# Mutational analysis of a nanobody against a carrier domain

The site on this carrier domain-containing protein posed a mixed chemical problem. Its largely helical surface presented methionine, valine, alanine and tyrosine side chains alongside numerous carboxylates, so a binder had to cover nonpolar groups without stranding charges away from water or a partner.

Target sequence: MTREQISELCVASLAKTLRLSPDRIDTTSKFSRLGLDSAMVVYVMMELEEKLGLEMSMDDLYDYPTIDELSQQLAGRCAARSAA

Starting nanobody: EVQLVESGGGLVQPGGSLRLSCAASGFSFDERSIIGWVRRAPGKGEELVAYIKASSRSTWYADSVKGRFTISADISKNTAYLQMNSLRVEDTAVYYCARIIVYRYSGEFSPYWGQGTLVTVSS

Folding the sequences together gives this model.
């Protein structure tokens, strides 16, 4: 999957979890500023893990704490997994 | 009925240990779930402490507890555990067990929470 496709998945997951319109999701804001509680953040991580077929942990979201940063990192992992 | 019941909280001195239990009933752990511990201290927000993934048995710990806390699960008893060693005053909180599951077709976020168990670390 491309970075843009992954970013769209992130936006959809957060919008669903926060019960907001997708256009209310700022891809440059840290997850900590978007109003997620701990269970919501774990749920978003699990949903991304399932849709992308990657092994993830909360460290991924803490190390790459915006949609823009996370989607770029995950796109690289998807590409590396396909090349293996 | 679905329940998560925490136990094992109490009063302990700094440097002491406690083992929390989270007994699940009304459902079995499945591969799409994480069992985790969240804590909430007086006057502070919540903190995700640790979790274990049911599918891979992989674990994660917050930096504040790494090296001191260990999460585990006993599938035959449908129970998760949090072993807390080298406890500090800042570990004082109500600890909640949570089960988080991804519902592939519904899209709804619907975690299950326990009632919480109080851990007080004080000299």
């Amino acid at each position: 999957m491309t970075r843009e496709q992954i970013s769209e998945l992130c936006v959809a997951s957060l919008a669903k979890t926060l019960r907001l319109s997708p256009d209310r999701i700022d891809t440059t804001s840290k997850f900590s500023r978007l109003g997620l509680d701990s269970a919501m953040v774990v749920y978003v991580m699990m949903e991304l893990e399932e849709k992308l077929g990657l092994e993830m942990s909360m460290d991924d979201l803490y190390d790459y704490p915006t949609i823009d940063e996370l989607s770029q990192q995950l796109a690289g992992r998807c590409a590396a997994r396909s090349a293996a | 009925e679905v329940q998560l019941v925490e136990s094992g909280g109490g009063l302990v001195q700094p440097g002491g240990s406690l083992r929390l239990s989270c007994a699940a009933s009304g459902f079995s752990f499945d591969e799409r779930s994480i069992i985790g511990w969240v804590r909430r201290a007086p006057g502070k927000g919540e903190e995700l402490v640790a979790y274990i993934k049911a599918s891979s048995r992989s674990t994660w710990y917050a930096d504040s507890v790494k090296g001191r806390f260990t999460i585990s699960a006993d599938i035959s008893k449908n129970t998760a555990y949090l072993q807390m060693n080298s406890l500090r005053v800042e570990d004082t909180a109500v600890y909640y067990c949570a089960r988080i599951i991804v519902y592939r077709y519904s899209g709804e976020f619907s975690p299950y929470w326990g009632q919480g168990t109080l851990v007080t670390v004080s000299s």

Every structure and every effect on binding came from a computational model's assessment of the interface, not from measurement. Residues were numbered sequentially along each chain, without an antibody numbering scheme.

In the starting model, the nanobody's CDR3 lay over target Ala39, Val42 and Tyr43, while CDR2 met target Met45, Met58, Glu49 and Glu55. All mutations were made in the binder, and each candidate was compared with the parent sequence, the best design up to that point.

## S55R/S56N

In CDR2, Ser55 had no stable contact and Ser56 only grazed target Glu55. The candidate outperformed the start in silico and became the parent sequence. Arg55 formed salt bridges with target Glu49 and Glu55, and Asn56 hydrogen-bonded to the latter, suggesting a better match to this acidic patch.

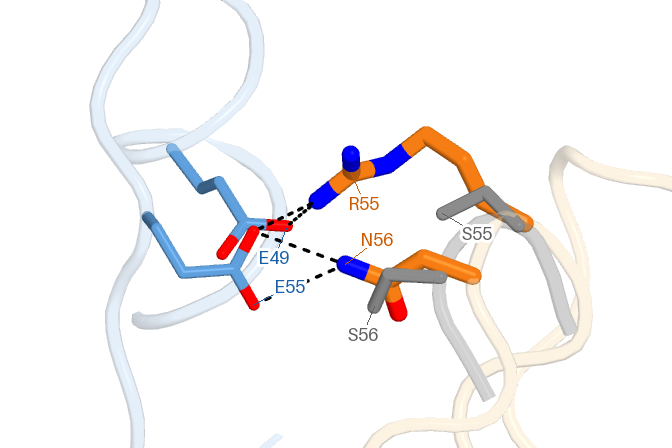
S55R/S56N beside target Glu49 and Glu55, with old side chains in gray, new ones in orange and target residues in blue. These views use one predicted model apiece and draw its polar contacts as dashes; the discussion ignores those that don't recur across predictions.

## Y51H/R104Y

Tyr51 in CDR2 rested on target Met45 and Met58 and hydrogen-bonded to the Met58 backbone; Arg104 in CDR3 skimmed target Glu50. This pair came out far behind in the prediction. His51 scarcely reached the methionines, and Tyr104 found no steady partner. The smaller, more polar imidazole may have covered the methionines poorly.

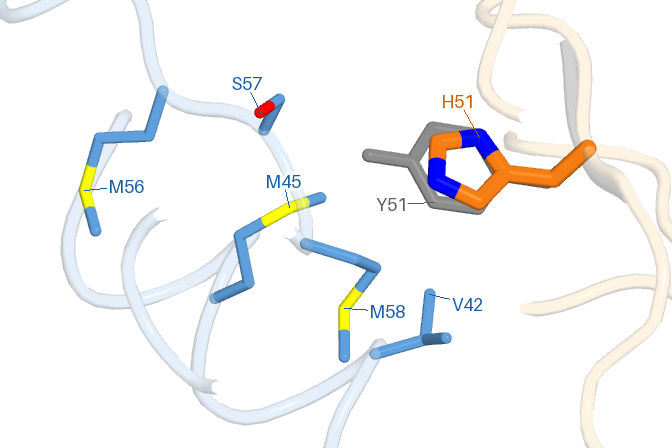
Y51H with target Met45 and Met58.

## F109Q/P111I

Within CDR3, Phe109 covered target Thr17, Ala39, Met40 and Tyr43, and Pro111 touched target Ala39. Predicted binding was essentially unchanged, and the parent sequence stayed. Gln109 made no lasting contact, but Ile111 reached target Ala39 and Met40, and binder Ser110 met target Tyr43. These gains may have offset the missing ring.

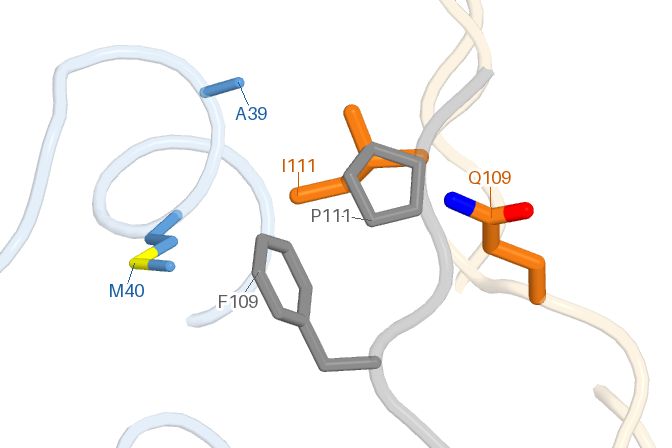
F109Q/P111I near target Ala39 and Met40, with the old binder superposed on the new pose.

## R55H/F109L

Arg55 had paired with target Glu49 and Glu55, while Phe109 spanned target Thr17, Ala39, Met40 and Tyr43. The candidate was predicted to bind worse. His55 offered only a hydrogen bond to target Glu55, and Leu109 lay against target Lys16 and Tyr43. Because histidine is mostly neutral, lost charge pairing was a plausible contributor.

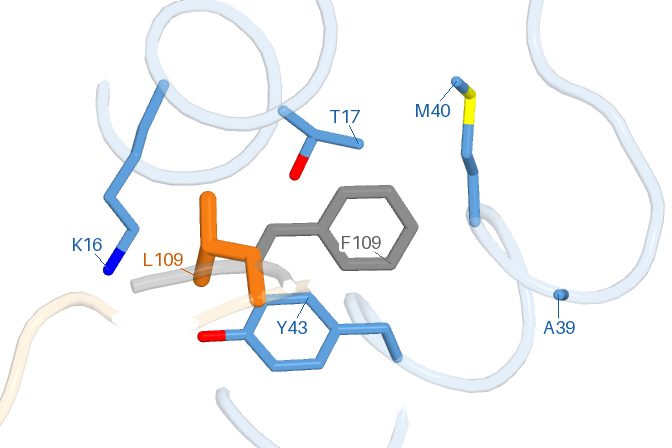
F109L among target Lys16, Thr17, Ala39, Met40 and Tyr43.

## I100L/V102H

In CDR3, Ile100 sat on target Ala39, Val42 and Tyr43, and Val102 on target Tyr43, Met46 and Glu47. The mutations were computed to be unfavorable. Leu100 lost target Tyr43, and His102 had no persistent contact, so both may have loosened the fit along the helix.

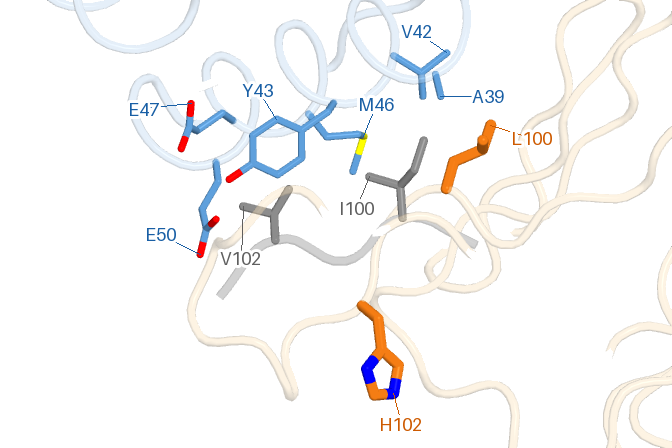
I100L/V102H facing target Ala39, Val42, Tyr43, Met46 and Glu47.

## I100Q/P111M

Ile100 and Pro111 shared target Ala39, with the isoleucine also covering target Val42 and Tyr43. This candidate underperformed by a wide margin in silico. Gln100 kept target Val42 and hydrogen-bonded to the Ala39 backbone, and Met111 stayed on that alanine. Binder Val102 lost target Met46 and Glu47. The new hydrogen bond apparently could not repay the lost packing.

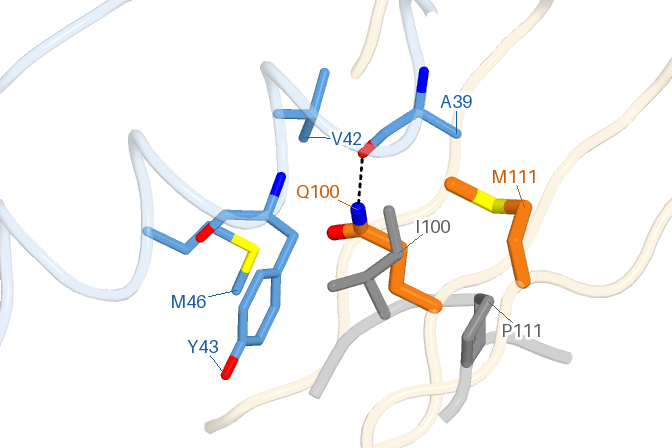
I100Q/P111M with target Ala39, Val42, Tyr43 and Met46.

## Y51I/I101L

Tyr51 engaged target Met45 and Met58, whereas Ile101 only brushed target Tyr43. The prediction put the candidate behind its parent sequence. Ile51 retained target Met58 but lost Met45 and the backbone hydrogen bond, and Leu101 remained peripheral. Isoleucine's shorter reach and lack of a hydroxyl probably contributed.

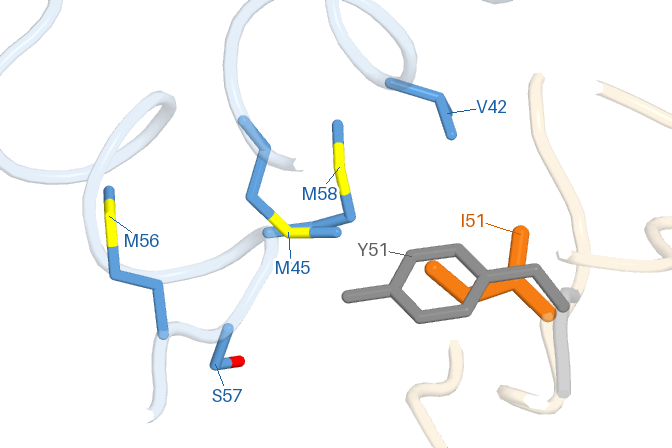
Y51I beside target Met45 and Met58.

## K53H/S58N

Lys53 in CDR2 lay along target Met45 and Met46, paired with Glu49 and Glu55, and hydrogen-bonded to the Met56 backbone. Binder Ser58 hydrogen-bonded to target Glu55. Replacing them was computed to be strongly unfavorable. His53 and Asn58 made only glancing contacts, and binder Arg55 lost its bridge to target Glu49. Lysine's long chain and terminal charge seemed suited to this border between nonpolar and acidic surface.

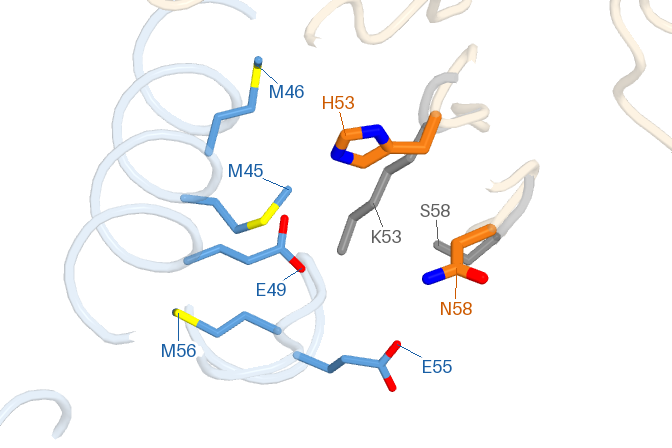
K53H/S58N with target Met45, Met46, Glu49, Glu55 and Met56.

## I101G/F109L

Ile101 made marginal contact with target Tyr43, which Phe109 covered along with target Thr17, Ala39 and Met40. The pair underperformed in silico. Gly101 hardly touched the target, and Leu109 held only target Tyr43. Framework Leu48 of the binder also lost target Ser38 and Val42, so uncompensated loss of packing was a possible cause.

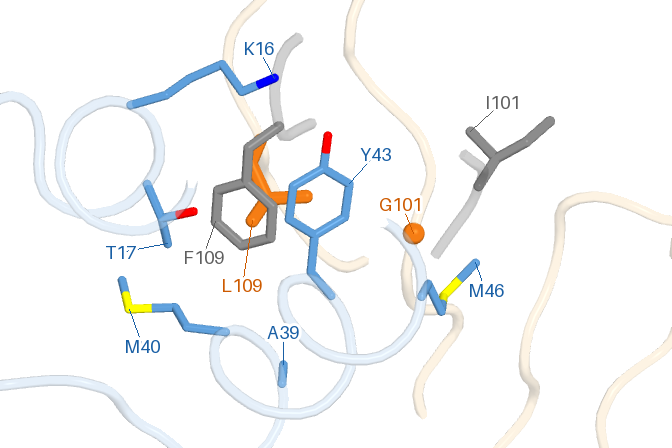
I101G/F109L near target Thr17, Ala39, Met40, Tyr43 and Met46.

## Y51F/R55Q

Besides packing on target Met45 and Met58, Tyr51 hydrogen-bonded to the latter's backbone; Arg55 bridged target Glu49 and Glu55. The candidate was predicted to bind much worse. Phe51 kept both methionines and added target Val42, but lacked the hydrogen bond, and Gln55 disengaged. Binder Lys53 and Asn56 also lost their bonds to target Glu55. Ring packing thus appeared insufficient without the surrounding polar network.

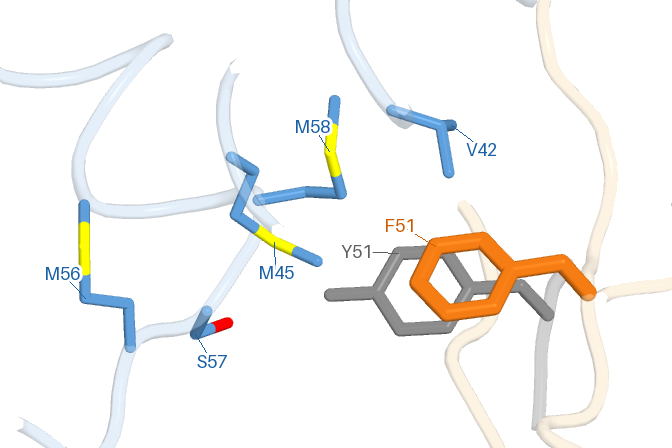
Y51F with target Val42, Met45 and Met58.

## Y51W/K53Y

Tyr51 and Lys53 hydrogen-bonded to the target backbone at Met58 and Met56, respectively, and the lysine also paired with target Glu49 and Glu55. The candidate fell far behind in the prediction. No reliable pose emerged, so new contacts could not be assigned. Added bulk and lost charge were possible reasons.

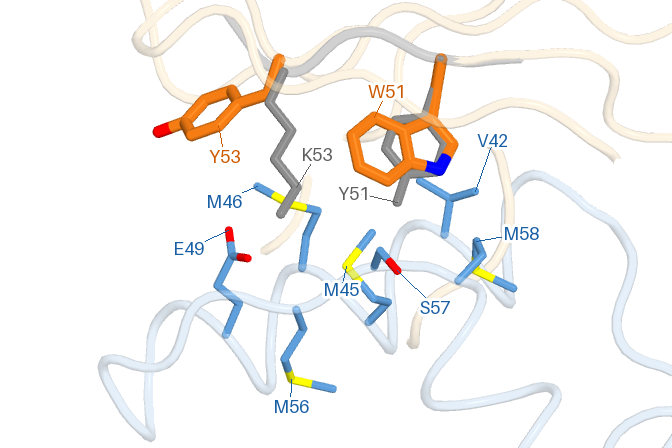
Y51W/K53Y laid onto the earlier design's pose, near target Met45, Glu49, Met56 and Met58.

## I101G/P111I

Ile101 lay at the fringe of target Tyr43, and Pro111 rested on target Ala39. This combination came out ahead in the prediction and became the parent sequence. Ile111 added target Met40, while Gly101 stayed marginal. Elsewhere, binder Arg32 paired with target Glu50 and binder Phe109 reached target Lys16, although binder Val102 loosened from target Tyr43 and Met46. Removing proline and introducing glycine may have let CDR3 resettle; neither mutation had brought a gain when paired with a change at 109.

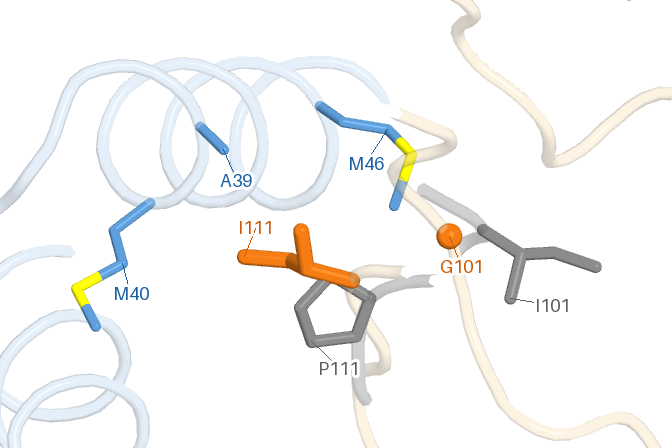
I101G/P111I with target Ala39, Met40 and Met46.

## N56F/I100H

Asn56 hydrogen-bonded to target Glu55, and Ile100 covered target Ala39, Val42 and Tyr43. The computed effect was highly unfavorable. Phe56 found no stable partner, His100 exchanged target Tyr43 for Met46, and binder Arg55 lost its salt bridges. A nonpolar ring beside carboxylates and a polar ring on nonpolar surface probably both fitted poorly.

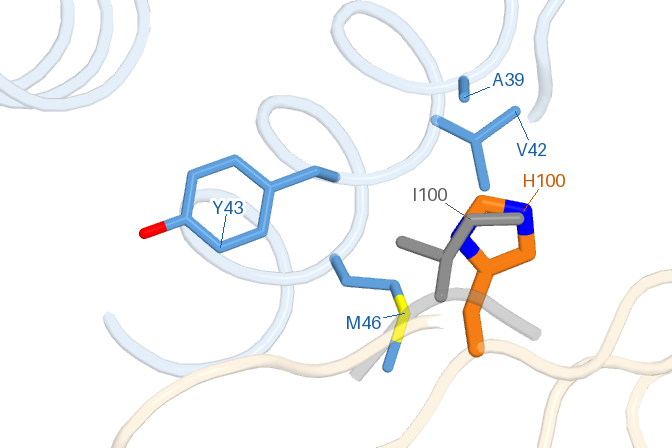
I100H against target Ala39, Val42, Tyr43 and Met46.

## V102R/F109Q

Val102 now only skirted target Tyr43 and Met46, while Phe109 touched target Lys16, Thr17 and Tyr43. The candidate was predicted to bind better, and both mutations were carried forward. Arg102 packed against and hydrogen-bonded to target Tyr43 and formed salt bridges with Glu47 and Glu50; Gln109 retained target Tyr43. Arginine's reach to the carboxylates offered a likely explanation, although it was never tested alone.

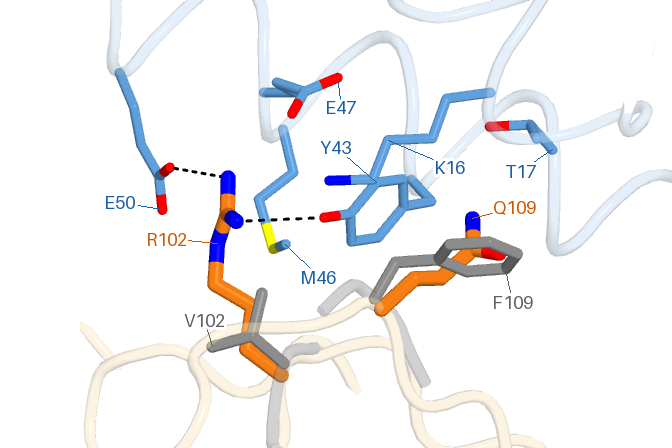
V102R/F109Q with target Lys16, Thr17, Tyr43, Glu47 and Glu50.

## R32F/R102L

Arg32 in CDR1 lightly touched target Met46 and Glu50, and Arg102 engaged target Tyr43, Glu47 and Glu50. In silico, the candidate underperformed. Phe32 merely grazed target Met46. Leu102 packed on target Tyr43, Met46, Glu47 and Glu50 without polar bonds. Although binder Arg104 picked up target Glu50, the result suggested that packing could not replace charge at 102.

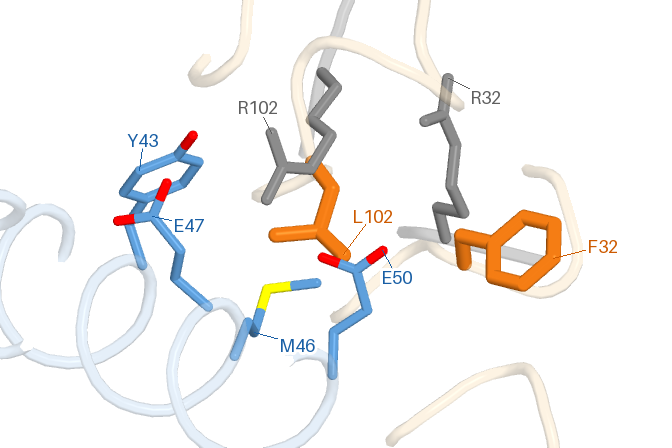
R32F/R102L beside target Tyr43, Met46, Glu47 and Glu50.

## I100Y/Q109S

Ile100 contacted target Ala39, Val42 and Tyr43, sharing the tyrosine with Gln109. Predicted binding was far worse. Tyr100 held only target Val42, while Ser109 stayed on target Tyr43. Binder Ile34, Arg102 and Ile111 each lost packing, as though the larger ring had wedged the surfaces apart.

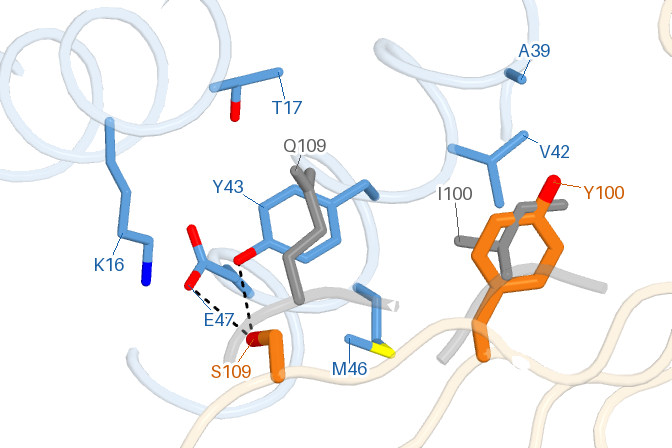
I100Y/Q109S near target Ala39, Val42 and Tyr43.

## R32S/I100V

Arg32 sat at the edge of target Met46 and Glu50, and Ile100 on target Ala39, Val42 and Tyr43. The candidate came out about level in the prediction and was not adopted. Val100 preserved isoleucine's contacts, and Ser32 only brushed target Met46. Valine's similar β-branched shape probably maintained the fit.

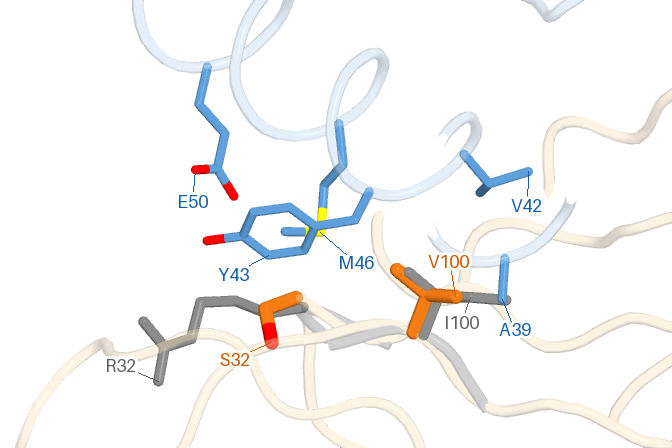
R32S/I100V with target Ala39, Val42, Tyr43, Met46 and Glu50.

## S55R/S56N/I101G/V102R/F109Q/P111I

The best design combined S55R/S56N, I101G/P111I and V102R/F109Q. It was predicted to bind far better than the start, with a confidently modelled interface.

Final sequence: EVQLVESGGGLVQPGGSLRLSCAASGFSFDERSIIGWVRRAPGKGEELVAYIKARNRSTWYADSVKGRFTISADISKNTAYLQMNSLRVEDTAVYYCARIGRYRYSGEQSIYWGQGTLVTVSS

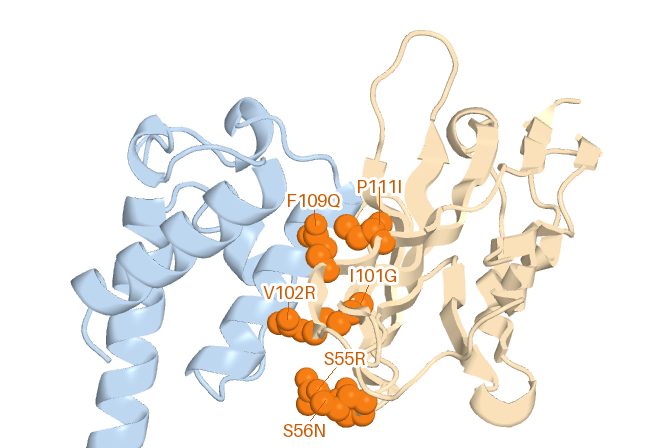
The final complex, with the target in pale blue, the binder in pale orange and side chains that differ from the start as orange spheres.

## What the predictions favored

Because mutations came in pairs, preferences at single positions remained inferences. Over the nonpolar surface, the predictions favored a compact β-branched residue, isoleucine or valine, at binder position 100, against target Ala39, Val42 and Tyr43. They also favored tyrosine at 51, which combined methionine packing with a backbone hydrogen bond. Binder Ile111, accompanied by Gly101, covered target Ala39 and Met40. Binder Ile34, Leu48, Trp60 and Trp113 supplied further packing but were never varied.

At the acidic margins, the predictions favored long cationic side chains: binder Lys53 and Arg55, supported by Asn56, against target Glu49 and Glu55, and binder Arg102 against target Glu47 and Glu50. Binder position 109 accommodated phenylalanine or glutamine, whereas candidates with leucine or serine there fell behind. The main changes to avoid, by these predictions, were replacing Tyr51, removing the charge at 53, 55 or 102, and placing a polar, aromatic or differently branched side chain at 100.